Interviewer: The target is a BLUF domain-containing protein from uncultured Litoreibacter sp.: MICVVYSSVASDFVDEEDVQKILTRAEVHNAKTGITGALVYDGRRFCQLLEGNDDAVTSMFDDIMKDARHGDIKVMAQMEVADRRFPSWAMLRVEEPEFQTMLEGLAIRPD

The starting nanobody, numbered sequentially, is: DVQLVESGGGLVQPGGSLRLSCAASESFFPFYGMAWYRQGPGEQRELVAVIYGTGKTDYADSVKGRFTISRDNAKNMVYLLMSNLRPEDTAVYYCNRLNSRPWGQGTQVTVSS

Backbone model:
């Protein structure tokens, strides 16, 4: 099982309605594939944490790279995890302070 | 910080072949979808080929069956094997993470008799 954190730059046409559509779709898809995740969006950038089976997360990352609603994707961390650390949320939107707390729990340096 | 260095371009006759190389300085290289783009004289940059982290590939219609994209994750390398080259393949070729900036200098491919 792996945990991956990435950031990206939202495309100029993305608004709050688009973010809600992303969250709704991600919730359904992640529940089917056993991925849990958290997302922050600050009006310009996405940051996302994904946790799940190695193959499922890798395959989802192909779709993330392909998605025109953002670009300039940078993986910030990838780690093996023995047990699921973020259970129960197929996709959870959080605010930046809560997201930073999640990163610190993974021993990921904010920068 | 991603640094991308393209190489392997040159002058070749129609029907010839070239292999382009891209060295990427990237810590998480195996996760990234990597792509080759090209820009001909007075044209906009266009996507030529993609290789995803899963190993799936995709190609522009104009190059299908002639070009092959591949990657070496141990060396952080991406390759583009170009076969049966045509004058319209003349361009500066760029390597990058899919949908990402900045661009490298590229490598010039010129197909001329």
């Amino acid at each position: 099982m792996i945990c991956v954190v990435y950031s990206s730059v939202a495309s100029d046409f993305v608004d709050e309605e688009d973010v809600q559509k992303i969250l709704t779709r991600a919730e359904v898809h992640n529940a089917k594939t056993g991925i849990t995740g958290a997302l922050v969006y600050d009006g310009r950038r996405f940051c996302q944490l994904l946790e799940g089976n190695d193959d499922a997360v890798t395959s989802m990352f192909d779709d993330i790279m392909k998605d025109a609603r953002h670009g300039d994707i940078k993986v910030m961390a990838q780690m093996e995890v023995a047990d699921r650390r973020f259970p129960s949320w197929a996709m959870l939107r959080v605010e930046e302070p809560e997201f930073q707390t999640m990163l610190e729990g993974l021993a990921i340096r904010p920068d | 910080d991603v640094q991308l260095v393209e190489s392997g371009g040159g002058l070749v006759q129609p029907g010839g072949s070239l292999r382009l190389s891209c060295a990427a300085s990237e810590s998480f290289f195996p996760f990234y979808g990597m792509a080759w783009y090209r820009q001909g004289p007075g044209e906009q940059r266009e996507l030529v080929a993609v290789i995803y982290g899963t190993g799936k590939t995709d190609y522009a219609d104009s190059v299908k069956g002639r070009f092959t994209i591949s990657r070496d994750n141990a060396k952080n390398m991406v390759y583009l094997l170009m076969s049966n080259l045509r004058p319209e393949d003349t361009a500066v070729y760029y390597c990058n993470r899919l949908n990402s900036r900045p661009w490298g200098q590229g490598t010039q491919v010129t197909v001329s008799s």

Designer: Every structure and binding outcome here is computed, not measured.

Interviewer: Is G33A+D58E positive, negative or null for affinity?

Designer: Positive, by prediction, so it becomes the working design. In CDR1, alanine packs against target M65, which glycine only grazed. In CDR2, the longer glutamate forms a salt bridge with target K66, where aspartate had no lasting contact. Either mutation could be responsible.

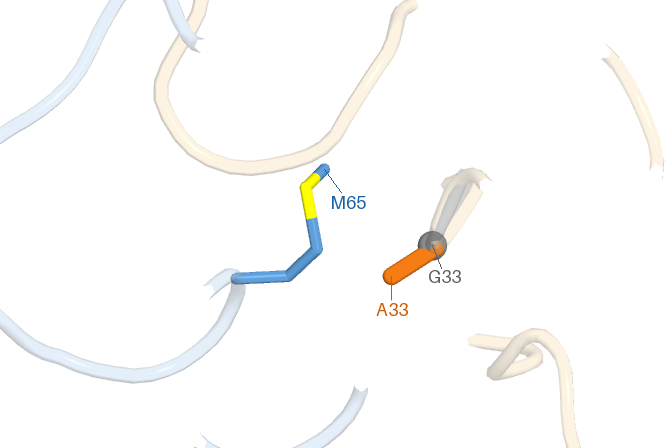
G33A beside target M65, with the old side chain gray, the new one orange and target residues blue. The close-ups each come from a single predicted structure, whose polar contacts are dashed; the description keeps to bonds found in a majority of the models.

Interviewer: What does F28R do to binding strength?

Designer: Predicted strength falls sharply. F28 in CDR1 lies against the target's strand at V75, M76, A77 and Q78, and with arginine no reliable complex emerges. A charged group probably suits that largely nonpolar surface poorly.

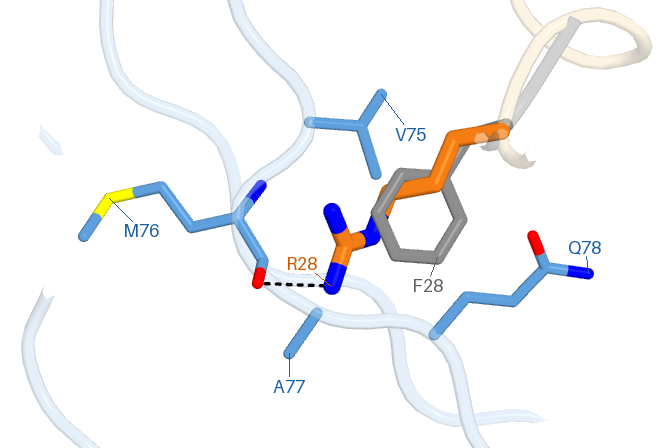
F28R with target V75, M76, A77 and Q78.

Interviewer: How should Y52P+R97S compare with the working design?

Designer: Likely much impaired, with no dependable binding position. Y52 in CDR2 rests on target D62 and K66, and R97 in CDR3 hydrogen-bonds to the backbone of target I73. Proline could distort its loop and serine may be too short, but I can't separate the two.

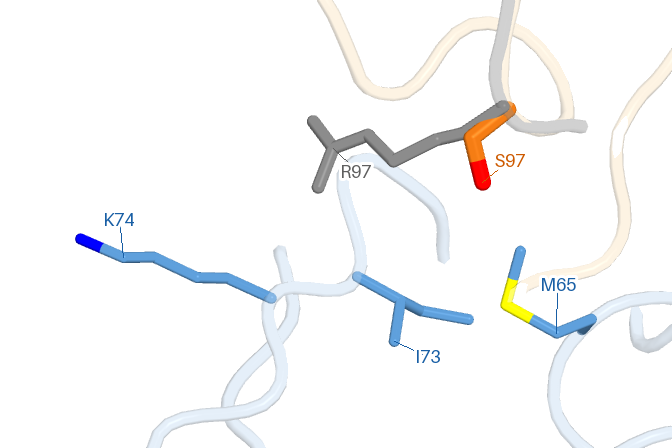
R97S overlaid on the working design's pose, near target M65, I73 and K74.

Interviewer: Is F31S+Y32D a gain or a loss?

Designer: A large predicted loss, and the placement becomes uncertain. In CDR1, F31 contacts target I2, V4 and F61, while Y32 covers target M65, K74 and V75 and hydrogen-bonds to V75's backbone. Two small polar residues presumably cannot replace that aromatic packing.

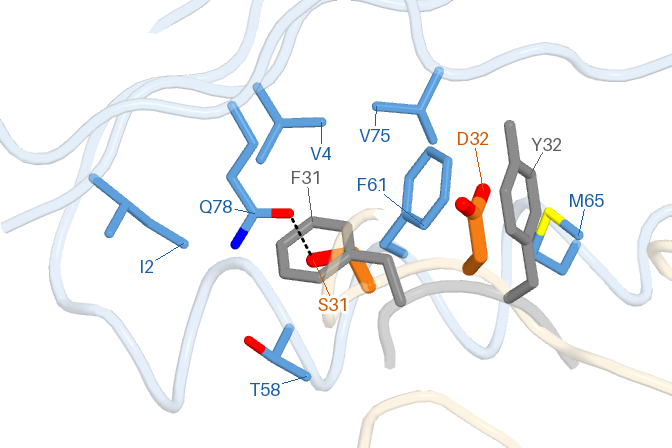
F31S+Y32D with target I2, V4, T58, F61, M65, V75 and Q78.

Interviewer: Is L98A+S100I likely to hurt the interaction?

Designer: Yes, badly: the prediction finds no convincing arrangement. In CDR3, L98 leans on target M65, while S100 merely brushes target D72 and I73. Lost packing, added bulk or both could be at fault.

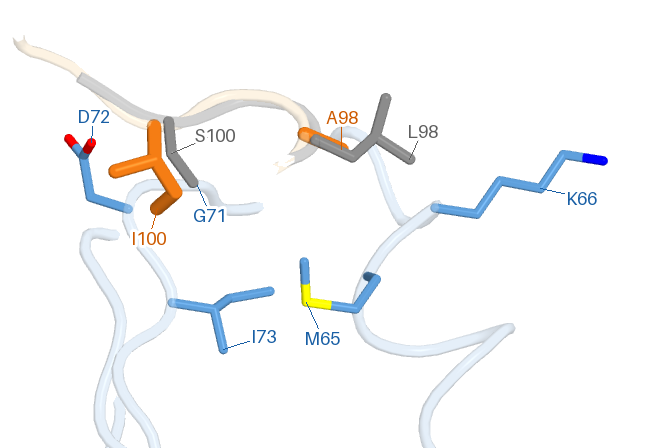
L98A+S100I overlaid on the working design's pose, near target M65, K66, G71, D72 and I73.

Interviewer: How would you rate Y32K for affinity?

Designer: Strongly negative in the model, with no trustworthy complex. Lysine replaces the ring that covers target M65, K74 and V75, and may bring an unwelcome positive charge near K74.

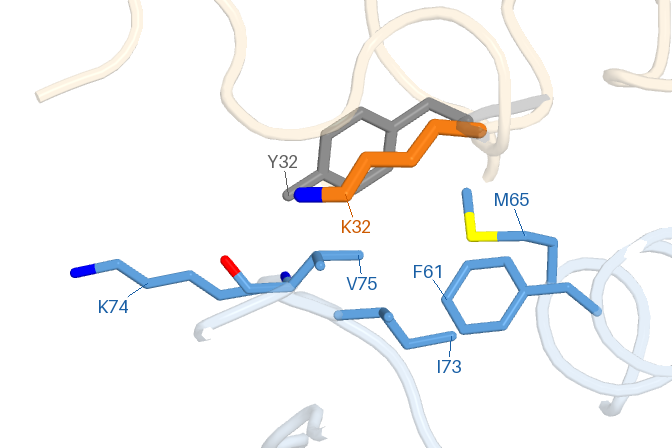
Y32K overlaid on the working design's pose, near target F61, M65, I73, K74 and V75.

Interviewer: What is the impact of Y32I?

Designer: Predicted binding strength is about unchanged, so tyrosine stays. Isoleucine keeps the packing on target V75 but gives up M65, K74 and the hydrogen bond, while binder F31 picks up target T58. Nonpolar contact here may matter more than the hydroxyl.

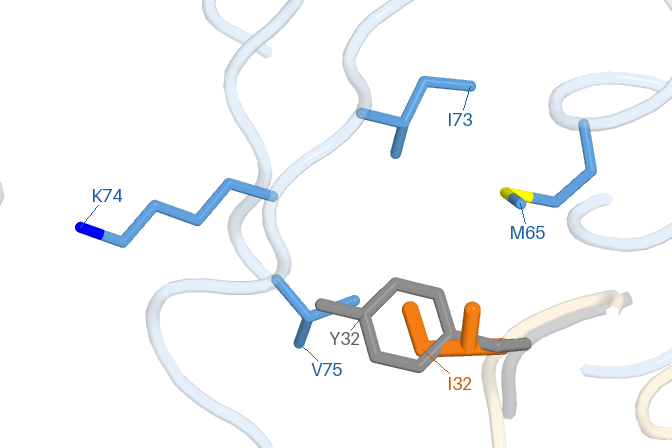
Y32I with target M65, I73, K74 and V75.

Interviewer: What do you expect from T54S?

Designer: Likely improved binding, and it joins the working design. In CDR2, serine keeps threonine's backbone and side-chain hydrogen bonds to target D62 but sheds its packing on the helix at T58, S59 and D62. The contacts don't explain the improvement.

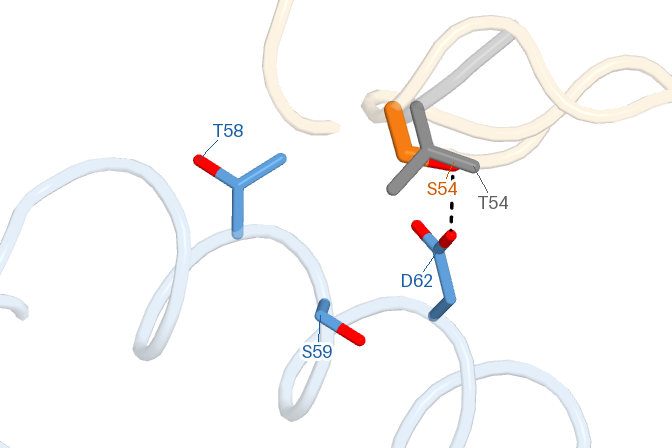
T54S with target T58, S59 and D62.

Interviewer: Does F31L gain or lose binding?

Designer: It is a predicted gain, and is carried forward. Leucine retains target V4 and F61 and trades I2 for V75. The smaller, branched side chain may fit better between the target's helix and strands.

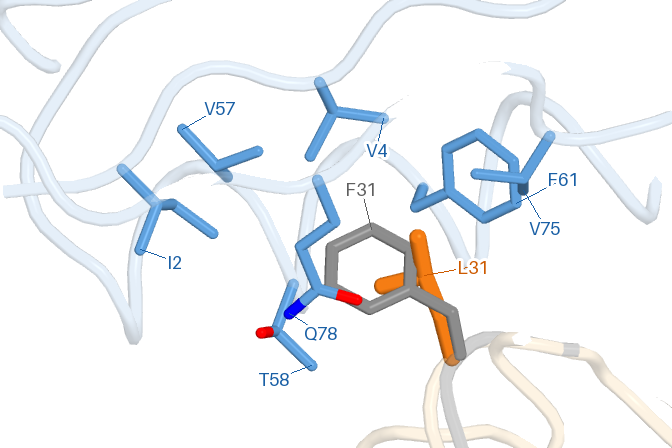
F31L with target I2, V4, V57, T58, F61, V75 and Q78.

Interviewer: Would L98E hurt the interaction?

Designer: Yes, severely, in the prediction. Leucine's contact with target M65 gives way to glutamate packing against target K66, without a salt bridge. Binder R101 also loses its salt bridge to target D72. I infer that M65 needs a nonpolar partner here.

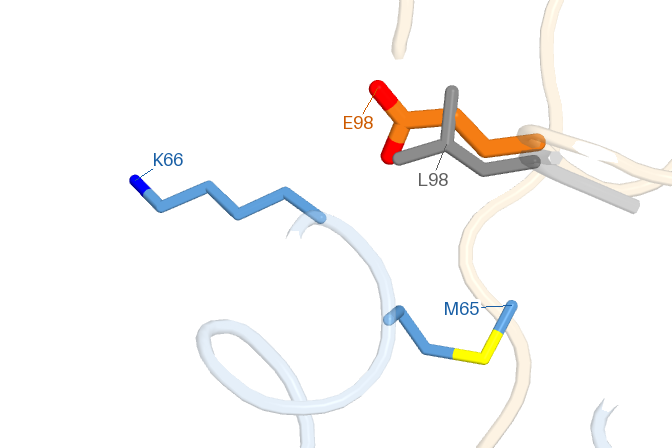
L98E with target M65 and K66.

Interviewer: Positive, negative or null for S54K?

Designer: Null, most likely, so serine remains. Lysine keeps the backbone hydrogen bond to target D62, loses the side-chain one, packs on target T58, S59 and D62, and forms a salt bridge with target D55. Binder L31 gains target Q78, but binder K56 approaches the like-charged target K66, and binder N99 loses its hydrogen bond to target M65's backbone. These changes may cancel.

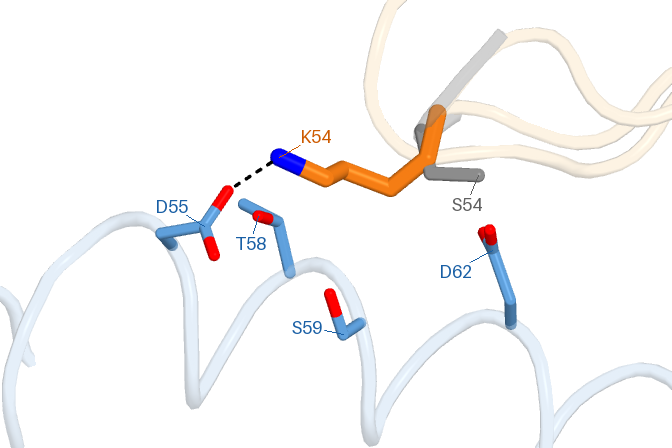
S54K with target D55, T58, S59 and D62.

Interviewer: How does L31D affect binding strength?

Designer: Computed strength drops steeply, with no credible placement. Leucine sits among target V4, F61 and V75, where burying aspartate's charge would probably be costly.

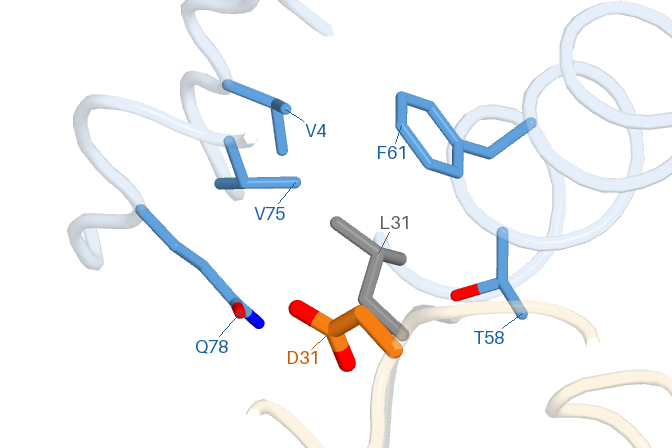
L31D overlaid on the working design's pose, near target V4, T58, F61, V75 and Q78.

Interviewer: Where should R101N stand against the working design?

Designer: Likely comparable, and it is not adopted. This CDR3 position loses its salt bridge with target D72 but keeps its backbone hydrogen bond to that residue. The salt bridge appears dispensable.

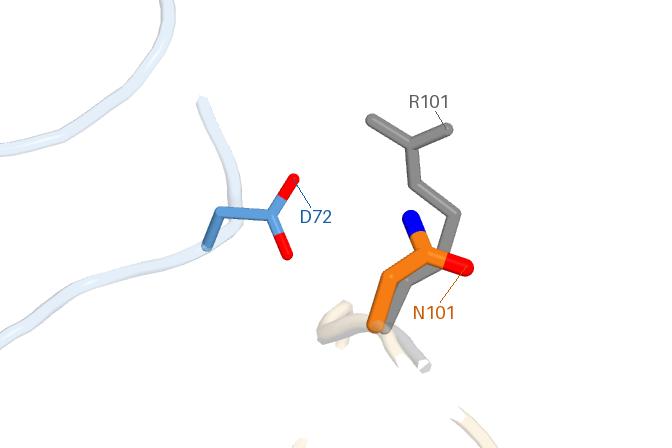
R101N with target D72.

Interviewer: Is R101K a gain or a loss?

Designer: Neither, by prediction, so arginine stays. Despite its charge, lysine also keeps only the backbone hydrogen bond to target D72. That suggests the lost salt bridge alone doesn't account for the L98E result.

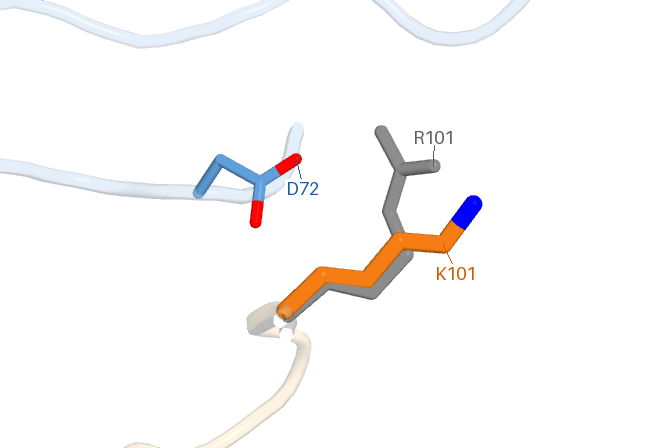
R101K with target D72.

Interviewer: Is L31S+G53A likely to do harm?

Designer: Yes, the modelled harm is large. Serine hydrogen-bonds to target Q78 but abandons leucine's packing on V4, F61 and V75. In CDR2, alanine preserves glycine's backbone hydrogen bond to target D62. I suspect the lost packing, though neither mutation is tested alone.

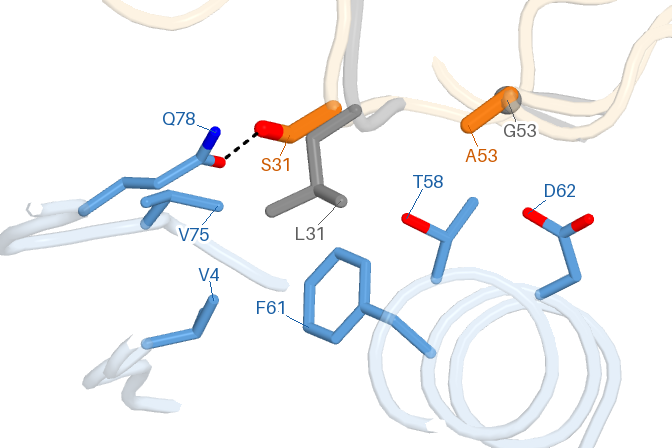
L31S+G53A with target V4, T58, F61, D62, V75 and Q78.

Interviewer: What is your rating of G53H?

Designer: Negative for predicted affinity. The backbone hydrogen bond to target D62 survives, and both the histidine and binder L31 gain contact with target T58. Those contacts don't explain the decline; perhaps the loop needs glycine's flexibility.

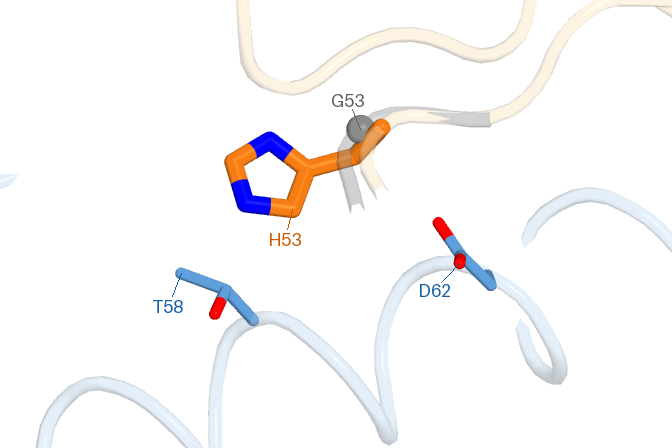
G53H with target T58 and D62.

Interviewer: What effect does Y32E have?

Designer: Predicted binding strength decreases. Glutamate still packs on target V75 and hydrogen-bonds to its backbone, but loses M65 and K74. CDR1 also shifts: binder F28 leaves target V75, M76 and A77, while binder F29 takes up V75, A77 and Q78. Since isoleucine is tolerated and lysine is not, either charge seems unsuitable here.

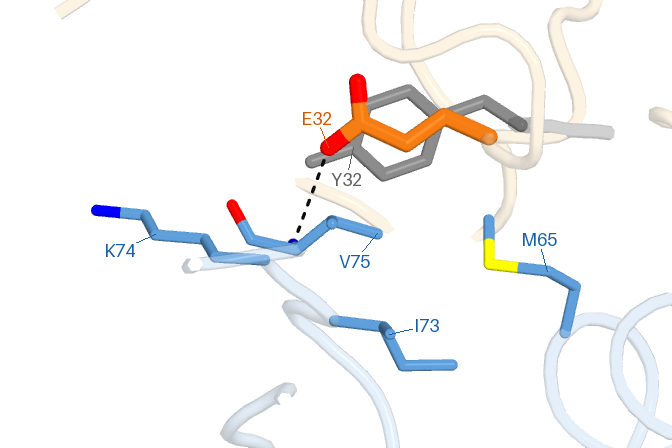
Y32E with target M65, I73, K74 and V75.

Interviewer: What is the expected outcome of Y52H?

Designer: Likely far weaker binding, with no well-defined complex. The smaller, more polar histidine may be unable to reproduce tyrosine's packing across target D62 and K66.

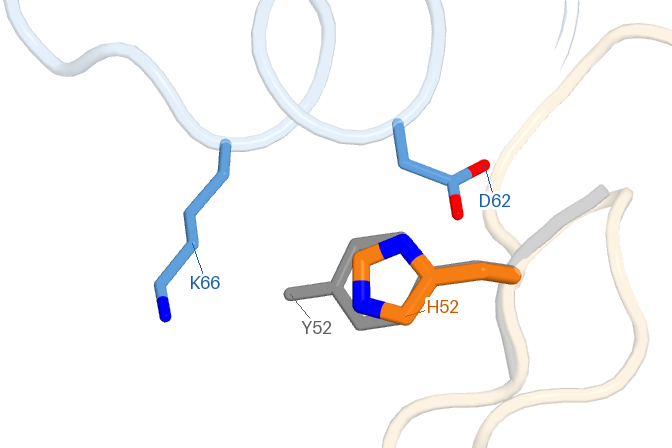
Y52H overlaid on the working design's pose, near target D62 and K66.

Interviewer: Would you call L31K a gain or a loss?

Designer: A predicted loss. Lysine forms a salt bridge with target D54, hydrogen-bonds to target T58 and packs on T58 and F61, but leaves V4 and V75. The polar contacts apparently don't repay the lost hydrophobic ones.

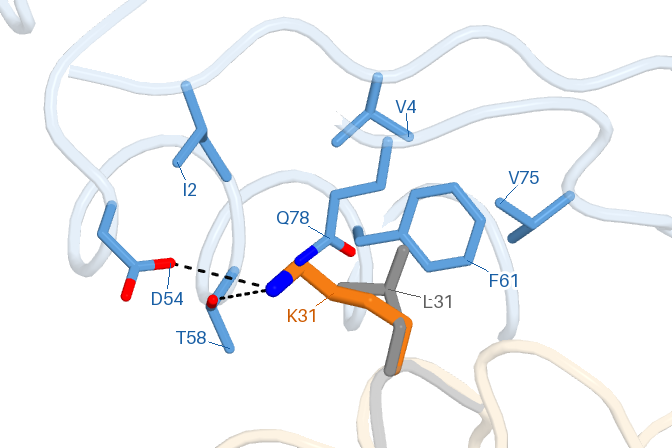
L31K with target I2, V4, D54, T58, F61, V75 and Q78.

Interviewer: Which design comes out best overall?

Designer: The one carrying F31L+G33A+T54S+D58E, predicted to bind far better than the start, with a confidently modelled interface: DVQLVESGGGLVQPGGSLRLSCAASESFFPLYAMAWYRQGPGEQRELVAVIYGSGKTEYADSVKGRFTISRDNAKNMVYLLMSNLRPEDTAVYYCNRLNSRPWGQGTQVTVSS

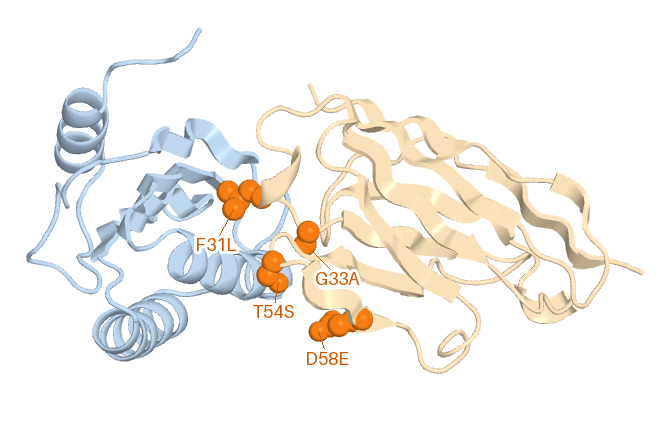
The final complex, target pale blue and binder pale orange, with side chains that differ from the start as orange spheres.

Interviewer: What does this target want from a binder?

Designer: The predictions favor hydrophobic coverage of its helix and neighboring strands. That means binder F28 along target V75 to Q78, L31 against V4, F61 and V75, tyrosine or isoleucine at 32, and L98 on M65. Binder A33 on target M65 and E58 paired with target K66 are favored as a pair.

Around target D62, they favor binder Y52, G53 and serine over threonine at 54, where lysine is also tolerated. In CDR3, R97, N99 and R101 hydrogen-bond to target I73, M65 and D72, largely through backbone atoms, and position 101 also accepts asparagine or lysine.

They disfavor charges at binder positions 28, 31, 32 and 98, and histidine at 52 or 53. In these models, a new salt bridge or hydrogen bond does not make up for losing the central hydrophobic packing.